The target is a VRR-NUC domain-containing protein from Microbacteriaceae: MSMGKPENYVESYLYSRVRASGGLCLKFMSSISGVPDRIVILAGRTVFVETKALGKKPRKLQLVRFNEMRVAGADVRVIDSRELVEELISELLASSSGSSTLRAVA

The starting binder is an antibody Fv, numbered sequentially along each chain: VH: QVQLQESGAGLVKPSETLSLTCGVAGGSISRGYSSWIRQPPGKGLEWIGEIHASGITNYNPSLKSRVTISVDTSKSQFSLKLSSVTAADTAVYYCARSDYWTPGFGTLPYWGQGTLVTVSS VL: DIQMTQSPSILSASVGDRVTITCRASQSIDIVLAWYQQKPGKAPTLVIYDGTNLQSGVPSRFSGTESGTEFTLTISSLQPDDFATYYCQQYDDDPITFGQGTKLEIK

Predicted starting complex, target first:
Amino acid sequence: MSMGKPENYVESYLYSRVRASGGLCLKFMSSISGVPDRIVILAGRTVFVETKALGKKPRKLQLVRFNEMRVAGADVRVIDSRELVEELISELLASSSGSSTLRAVA
Amino acid sequence: QVQLQESGAGLVKPSETLSLTCGVAGGSISRGYSSWIRQPPGKGLEWIGEIHASGITNYNPSLKSRVTISVDTSKSQFSLKLSSVTAADTAVYYCARSDYWTPGFGTLPYWGQGTLVTVSS
Amino acid sequence: DIQMTQSPSILSASVGDRVTITCRASQSIDIVLAWYQQKPGKAPTLVIYDGTNLQSGVPSRFSGTESGTEFTLTISSLQPDDFATYYCQQYDDDPITFGQGTKLEIK
């Protein structure tokens, strides 16, 4: 059981796997506190990703901010395991054949 | 769409262990927390506890000494054991899940239908 | 533990009425509060999250407000399908706690 792995264990894996799949994993910075750590761009999709140590919930400020971003239309994901990294990548790659249009993404 | 289904014995003798299983379909058991909630007949909702696919648990302090929640990711199932039951443990037991990737993370958007467990005296 | 106190315990109303149910937290929980609807013999269903946001598929006649430690659920024009028991739930701190419920009955 891989309990208690540090946050960078997941974050470095996310970075490597996204890059290996042909995407970008960029650091997201904002003057407003509580935003996700990373922007993942892969297969025409843009997803904001917060990585956490295994089983660690986001802080209260982060919960509020993530839902504000989602209500505004952003795709925001919390990932606390390498398994979830693989699920995200699989979802993004699978959706590329039918979800991307220049009008929707440009 | 996520579907949850409770199963287990509906009748448990006093002092014995209540044991329930929740099957998860249409979603990833690894993507969030899996919870047990109970409701005594005619009464309100009580959160029993939750488990992550890693095995990390959080229990209601009022029940912690008697509660074990476990997960089997290969079967897409999680379970509840409540030891040393009394008539006060008679309730409808619900399994529920939250999902890291849906709006309102921290809430319980997905519930099973509930199963009544009666502790016979 | 954070106590959630709902009022009223029972509310009688007619179709078309505007109703308001109140939930008070024993301490600040920011906006980290959900509302659930439960019909007899059924599991609860999520109505509102983060104090004011409608869950997908919930009719727009439902709304939530927050002010300090006080949260409200309002149904602007009551429909027959809305007669149910309503629970608030805080998820700011463990253990997760629910209000005791408000039963909304036909007058």

Every structure and binding outcome described here is a computed prediction, not a measurement.

Heavy S30, in CDR-H1, hydrogen-bonds to target E83. Could you tell me whether heavy S30N improves affinity for the target?

Yes, predicted affinity improves, and this variant becomes the working design. The asparagine hydrogen-bonds to target E87 instead and rests against target L84, which heavy W101 now also contacts. The longer side chain probably reaches this part of the helix more easily.

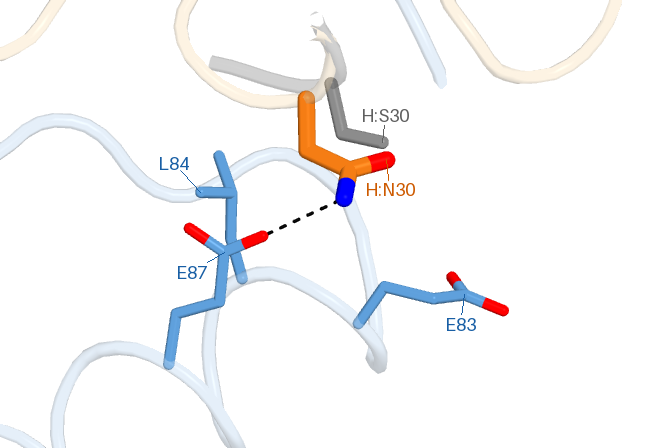
Heavy S30N, with the old side chain in gray, the new one in orange, and target E83, L84 and E87 in blue. Each close-up shows one of several predicted models, with close polar atoms joined by dashes; the discussion ignores those that don't recur across predictions.

Heavy W101, in CDR-H3, lies against target R77, I79, L84, E87 and L88 and hydrogen-bonds to the V78 backbone. In which direction does heavy W101L shift affinity?

Downward; affinity likely drops sharply, so the working design stands. No reliable binding arrangement emerges. Leucine is hydrophobic, but presumably cannot replace the broad ring and its hydrogen-bonding NH.

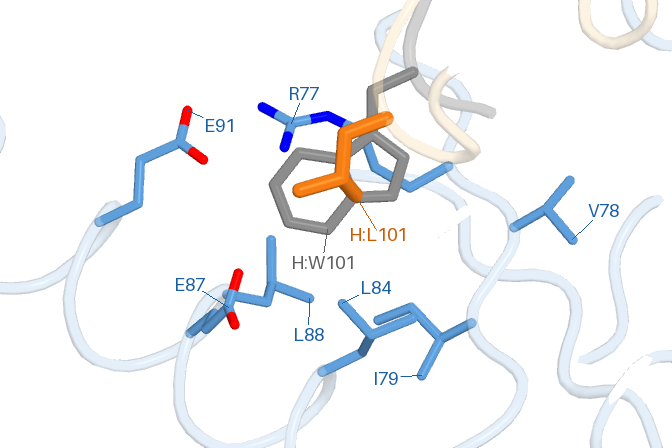
Heavy W101L, with target R77, V78, I79, L84, E87 and L88.

Is heavy W101N, which puts a small amide in place of that same ring between the target's strand and helix, something I'd regret ordering?

Probably; predicted binding gets far worse. Again the complex is too uncertain for its contacts to be read. Asparagine can donate a hydrogen bond, but likely offers too little surface here.

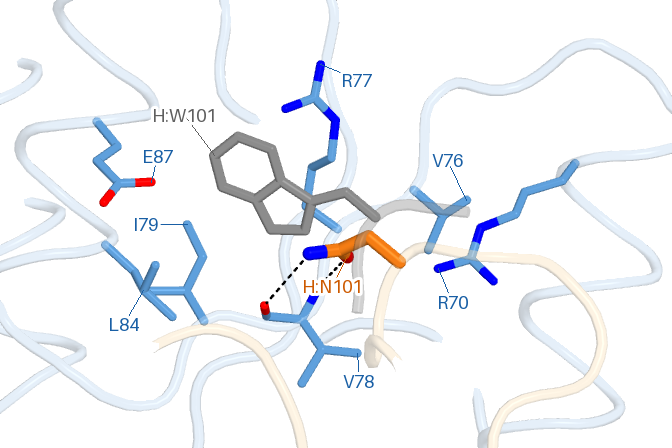
Heavy W101N, with target R77, V78, I79, L84 and E87.

Heavy S28, in CDR-H1, hydrogen-bonds to target E87. Would you tell me whether heavy S28K improves affinity?

No, predicted affinity drops, and serine stays. The lysine touches target E87 without forming a hydrogen bond or salt bridge, and heavy H52, Y100 and P103 each lose some packing. An opposite charge nearby seems a poor trade for a well-placed hydroxyl.

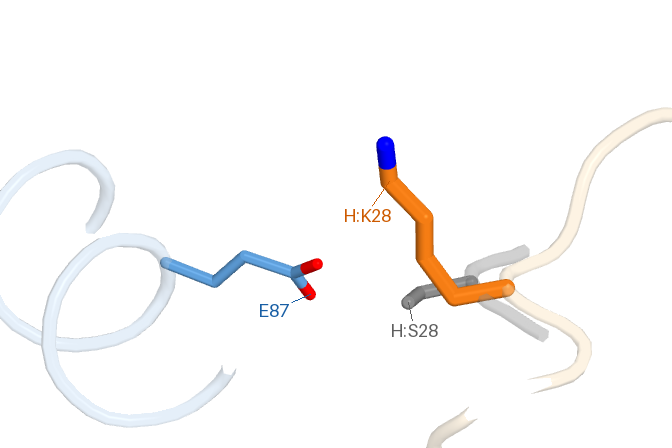
Heavy S28K, with target E87.

Heavy R31, in CDR-H1, leans on target L84 and forms a salt bridge with target E87. Which way does heavy R31N move affinity?

Upward; affinity likely rises, and the change joins the working design. Asparagine keeps the L84 contact but gives up the salt bridge. In CDR-H3, heavy Y100 trades target L84 for P58, while heavy T102 and P103 lose contacts with target R70. These shifts do not readily explain the gain.

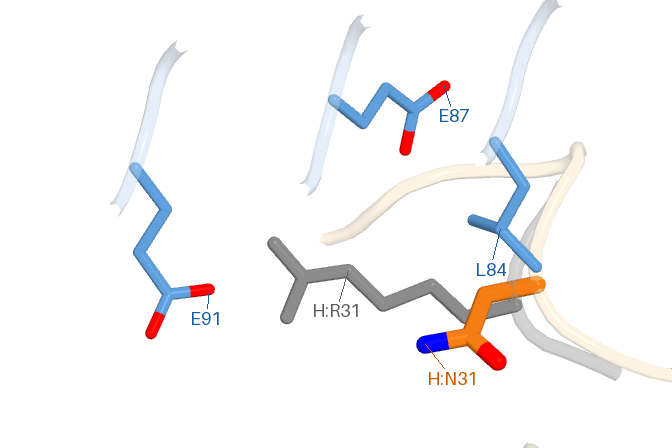
Heavy R31N, with target L84, E87 and E91.

Light Y49, in the framework, and light N53, in CDR-L2, both graze target N67. Would I regret ordering light Y49D with light N53S?

Probably; modelled binding gets much worse, and neither is kept. The serine still grazes N67, while the aspartate has no lasting target contact. Losing the tyrosine may remove support for neighboring loops, though the two effects cannot be separated.

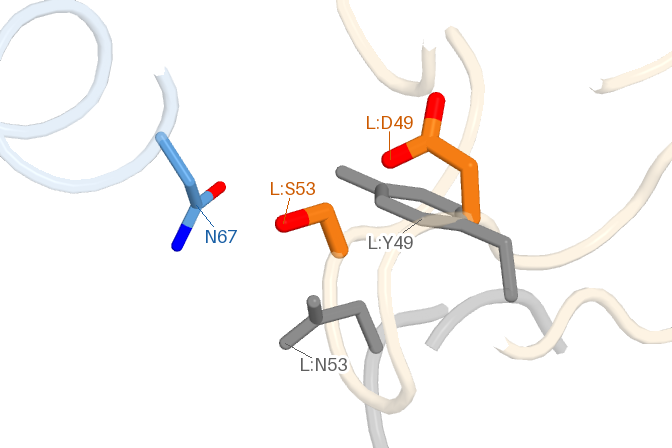
Light Y49D and light N53S, with target N67.

Heavy N58, in CDR-H2, only brushes target K57. Might I ask whether heavy N58S improves affinity?

No, computed affinity drops steeply, so asparagine remains. Serine makes no consistent contact with the target, and target P58 passes from heavy Y100 to heavy F105. Such small differences leave the size of the loss unexplained.

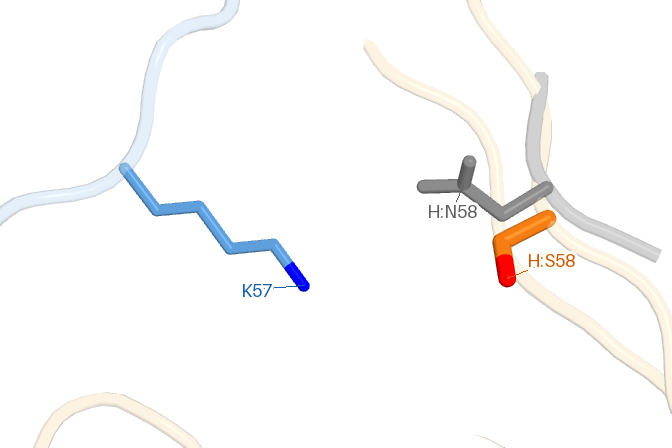
Heavy N58S, with target K57.

Heavy S54, in CDR-H2, sits against target L54, and light D92, in CDR-L3, is just within reach of target K60. In which direction do heavy S54N and light D92N together shift affinity?

Downward; affinity likely falls a long way, and the pair is set aside. The binder cannot be placed on the target with confidence. Crowding near L54 or lost charge near K60 could contribute, but neither is tested alone.

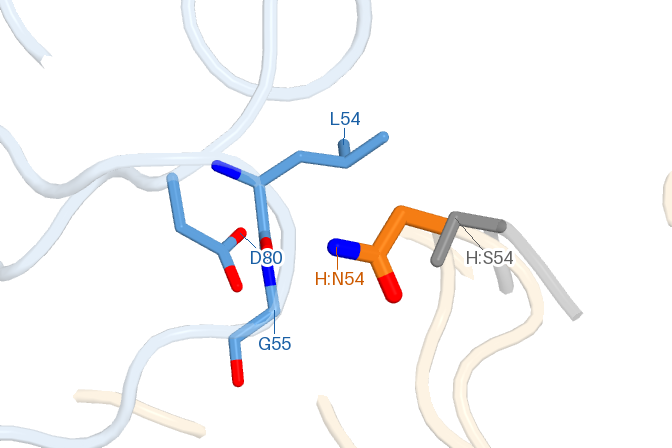
Heavy S54N, with the variant laid onto the earlier design's pose beside target L54, G55 and D80.

In CDR-L2, light D50 has no stable target contact and light N53 skims target N67. Is light D50S with light N53Y an order I'd regret?

No, it improves predicted binding, and both changes enter the working design. The tyrosine lies across target N67 and V71, while the serine lightly touches N67. Elsewhere, light D30 gains a salt bridge to target K60, and heavy P103 meets target R70. A ring covering the helix surface is a plausible benefit, although removing the aspartate may matter too.

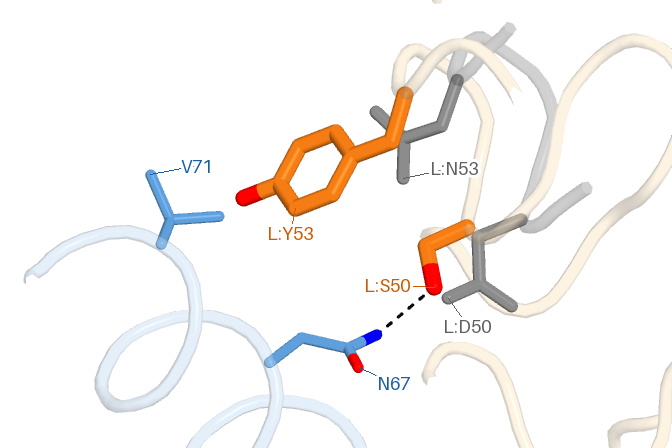
Light D50S and light N53Y, with target N67 and V71.

Heavy W101 spans the target's strand and helix, while heavy F105, also in CDR-H3, contacts target K57, P58 and L63. Could you say whether heavy W101N with heavy F105Y improves affinity?

No, predicted affinity drops greatly, and both are discarded. The tyrosine reaches target P58, L63, F66, R70 and V78, but the asparagine only skirts R70 and the stretch from V76 to V78. Since heavy W101N fares badly alone, it is the likelier cause.

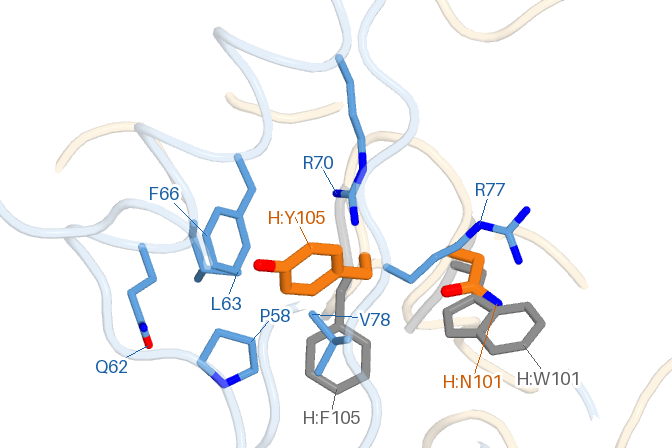
Heavy W101N and heavy F105Y, with target P58, L63, F66, R70, R77 and V78.

Heavy G104, in CDR-H3, makes glancing contact with target N67 and R70, as light S50 does with N67. Which way do heavy G104Q and light S50Y shift affinity?

Neither direction; affinity likely stays about the same, and the working design is unaltered. The tyrosine settles against target L63 and N67, while the glutamine finds no steady partner. Heavy Y100 and P103 lose contacts with target R70, and target K60 exchanges light D30 for light I31 and E66. Gains and losses may cancel.

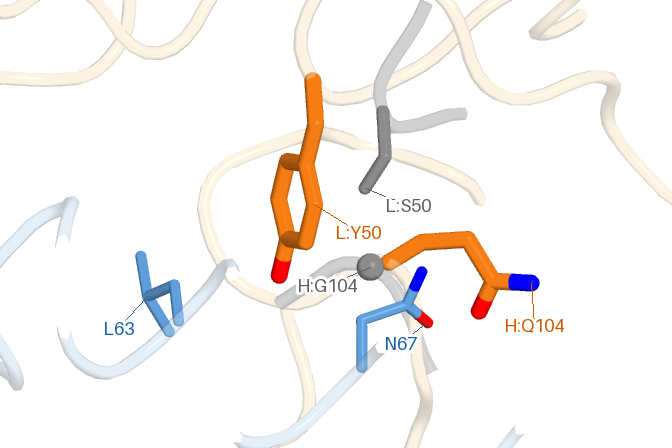
Heavy G104Q and light S50Y, with target L63 and N67.

Heavy W101 covers target I79, L84 and L88, and heavy F105 covers target K57, P58 and L63. Would I be sorry to order heavy W101E with heavy F105I?

Probably; binding is expected to get far worse, so both rings stay. The glutamate touches target R77 and hydrogen-bonds through its backbone to target R70, and the isoleucine retains only K57. Together they likely leave too much hydrophobic surface uncovered.

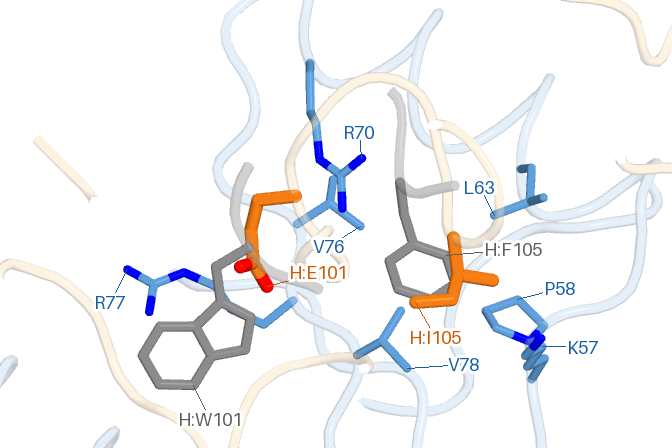
Heavy W101E and heavy F105I, with target K57, P58, L63, R70 and R77.

Heavy W101 pairs its aromatic packing with a hydrogen bond to the target V78 backbone. Would you kindly tell me whether heavy W101Y improves affinity?

No, modelled affinity drops sharply, and the change is not kept. Tyrosine lies against target R77 and hydrogen-bonds to it, but loses the V78 bond and the hydrophobic packing. Having both a ring and a donor is apparently insufficient when their geometry differs.

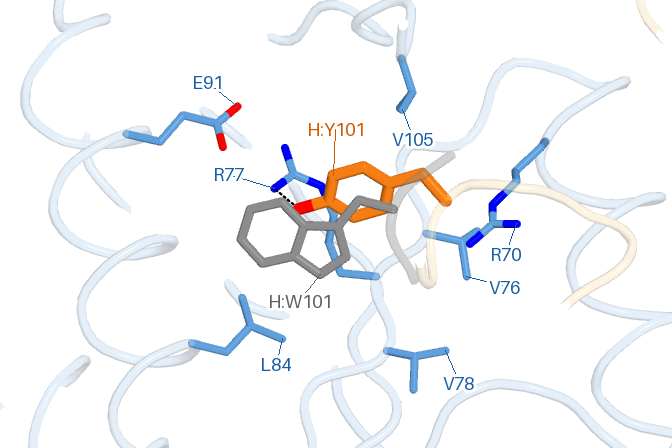
Heavy W101Y, with target R70, R77, V78 and L84.

Heavy G104 sits at the fringe of target N67 and R70. Can you predict the direction in which heavy G104E shifts affinity?

Downward; affinity likely drops a great deal, and glycine stays. The glutamate holds no target contact, and light D30 loses its salt bridge to target K60. Similarly sized glutamine is tolerated here alongside light S50Y, so charge may be the problem, unless that second change masks a cost of bulk.

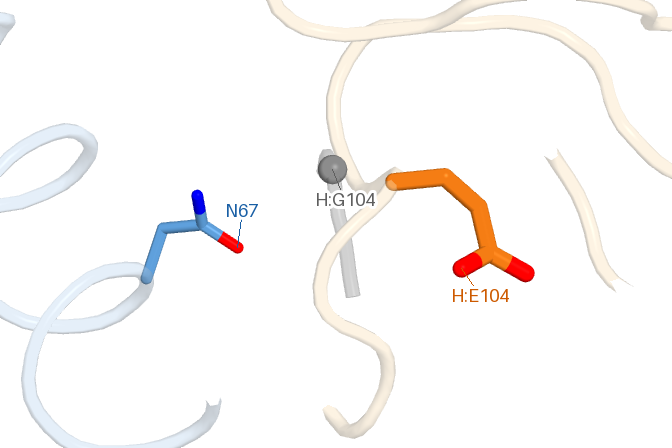
Heavy G104E, with target N67.

Heavy S54 touches target L54, and heavy W101 reaches from target R77 to L88. Is heavy S54V with heavy W101I something I'd regret, binding-wise?

Probably; computed binding gets much worse, and neither is carried forward. Valine merely brushes target G55 and S81, isoleucine does the same at target R70 and R77, and heavy H52 slips off target L54. Losing tryptophan could account for the drop, leaving the valine's effect unknown.

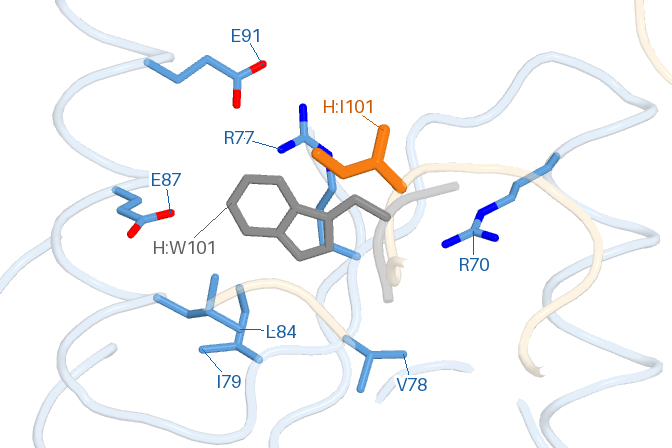
Heavy W101I, with target R70, R77, V78, I79 and L84.

The target residues touching heavy W101 include positively charged R77 as well as I79, L84, E87 and L88. May I ask whether heavy W101D improves affinity?

No, predicted affinity falls far below that of the working design. Aspartate contacts target R77 without a salt bridge and loses the ring's other partners. It is probably too short and polar for this patch.

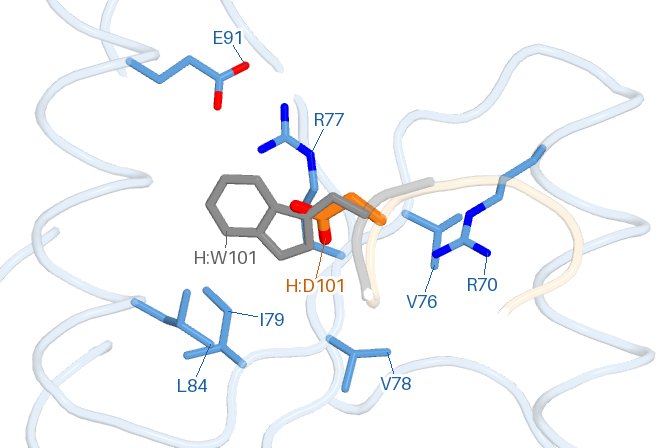
Heavy W101D, with target R70, R77, V78, I79 and L84.

Heavy W101F puts a plain phenyl ring where tryptophan covers that patch and bonds to the target V78 backbone. In which direction does affinity move?

Downward; affinity likely drops steeply, and tryptophan is retained. Phenylalanine keeps target R77, L84 and L88 but loses I79, E87 and the V78 bond. Hydrogen bonds from heavy N30 to target E87 and heavy Y100 to target D80 also vanish. The site seems to need the full indole, with both its size and its NH.

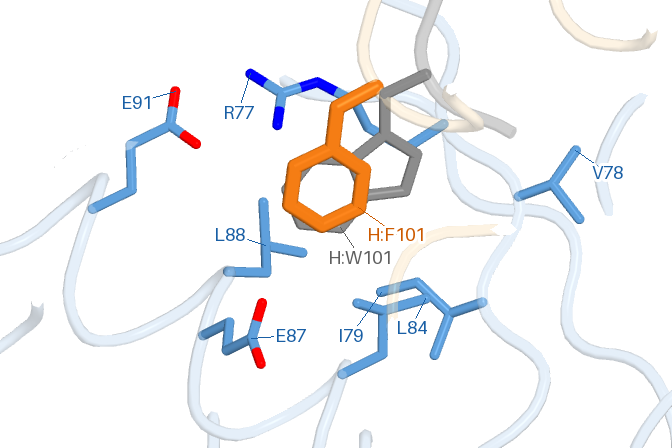
Heavy W101F, with target R77, V78, I79, L84, E87 and L88.

Light D30, in CDR-L1, and light D92, in CDR-L3, both form salt bridges with target K60. Would I regret ordering light D30Q with light D92Q?

Probably; predicted binding gets worse, and the aspartates remain. Light Q92 still touches K60, light Q30 loses steady contact, and both salt bridges disappear. Neutral amides likely cannot match the attraction of carboxylates for this lysine.

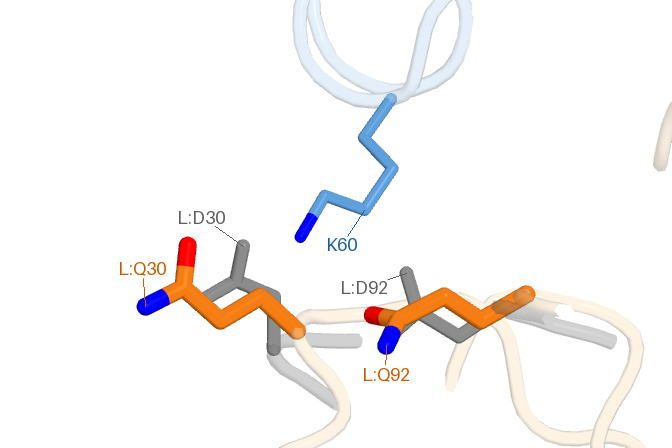
Light D30Q and light D92Q, with target K60.

The best design overall carries heavy S30N, heavy R31N, light D50S and light N53Y. Its interface is modelled with confidence, and it is predicted to bind far better than the start: VH: QVQLQESGAGLVKPSETLSLTCGVAGGSINNGYSSWIRQPPGKGLEWIGEIHASGITNYNPSLKSRVTISVDTSKSQFSLKLSSVTAADTAVYYCARSDYWTPGFGTLPYWGQGTLVTVSS VL: DIQMTQSPSILSASVGDRVTITCRASQSIDIVLAWYQQKPGKAPTLVIYSGTYLQSGVPSRFSGTESGTEFTLTISSLQPDDFATYYCQQYDDDPITFGQGTKLEIK

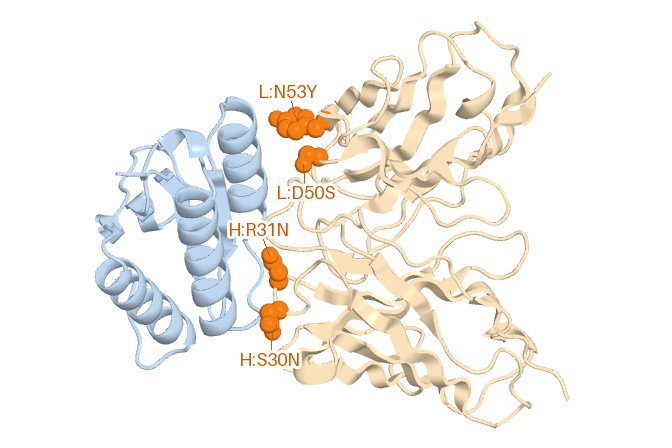
The whole final complex, with the target in pale blue, the binder in pale orange and the side chains that differ from the start as orange spheres.

Above all, the predictions favor tryptophan at heavy 101, covering target R77, I79, L84, E87 and L88 while bonding to the V78 backbone. Every replacement tried, whether aromatic, aliphatic, polar or acidic, fares far worse. Around it, heavy H52 and Y100 hydrogen-bond to target D80, heavy Y33 and E50 engage target K57, and heavy F105 lies on target K57, P58 and L63, though no variant isolates their contributions.

In CDR-H1, the predictions favor small, neutral polar side chains: heavy S28 and N30 hydrogen-bonding to target E87, and heavy N31 against target L84. On the light chain, they favor tyrosine at 53 over target N67 and V71, paired with serine at 50, and aspartates at 30 and 92 beside target K60.

They argue against long basic residues at heavy 28 and 31, despite the acidic helix nearby, and against glutamate at heavy 104 or neutralizing both aspartates at target K60. They also favor leaving heavy S54, heavy N58 and light Y49 alone, although only N58 is tested by itself. A residue that hardly touches the target is not necessarily free to change.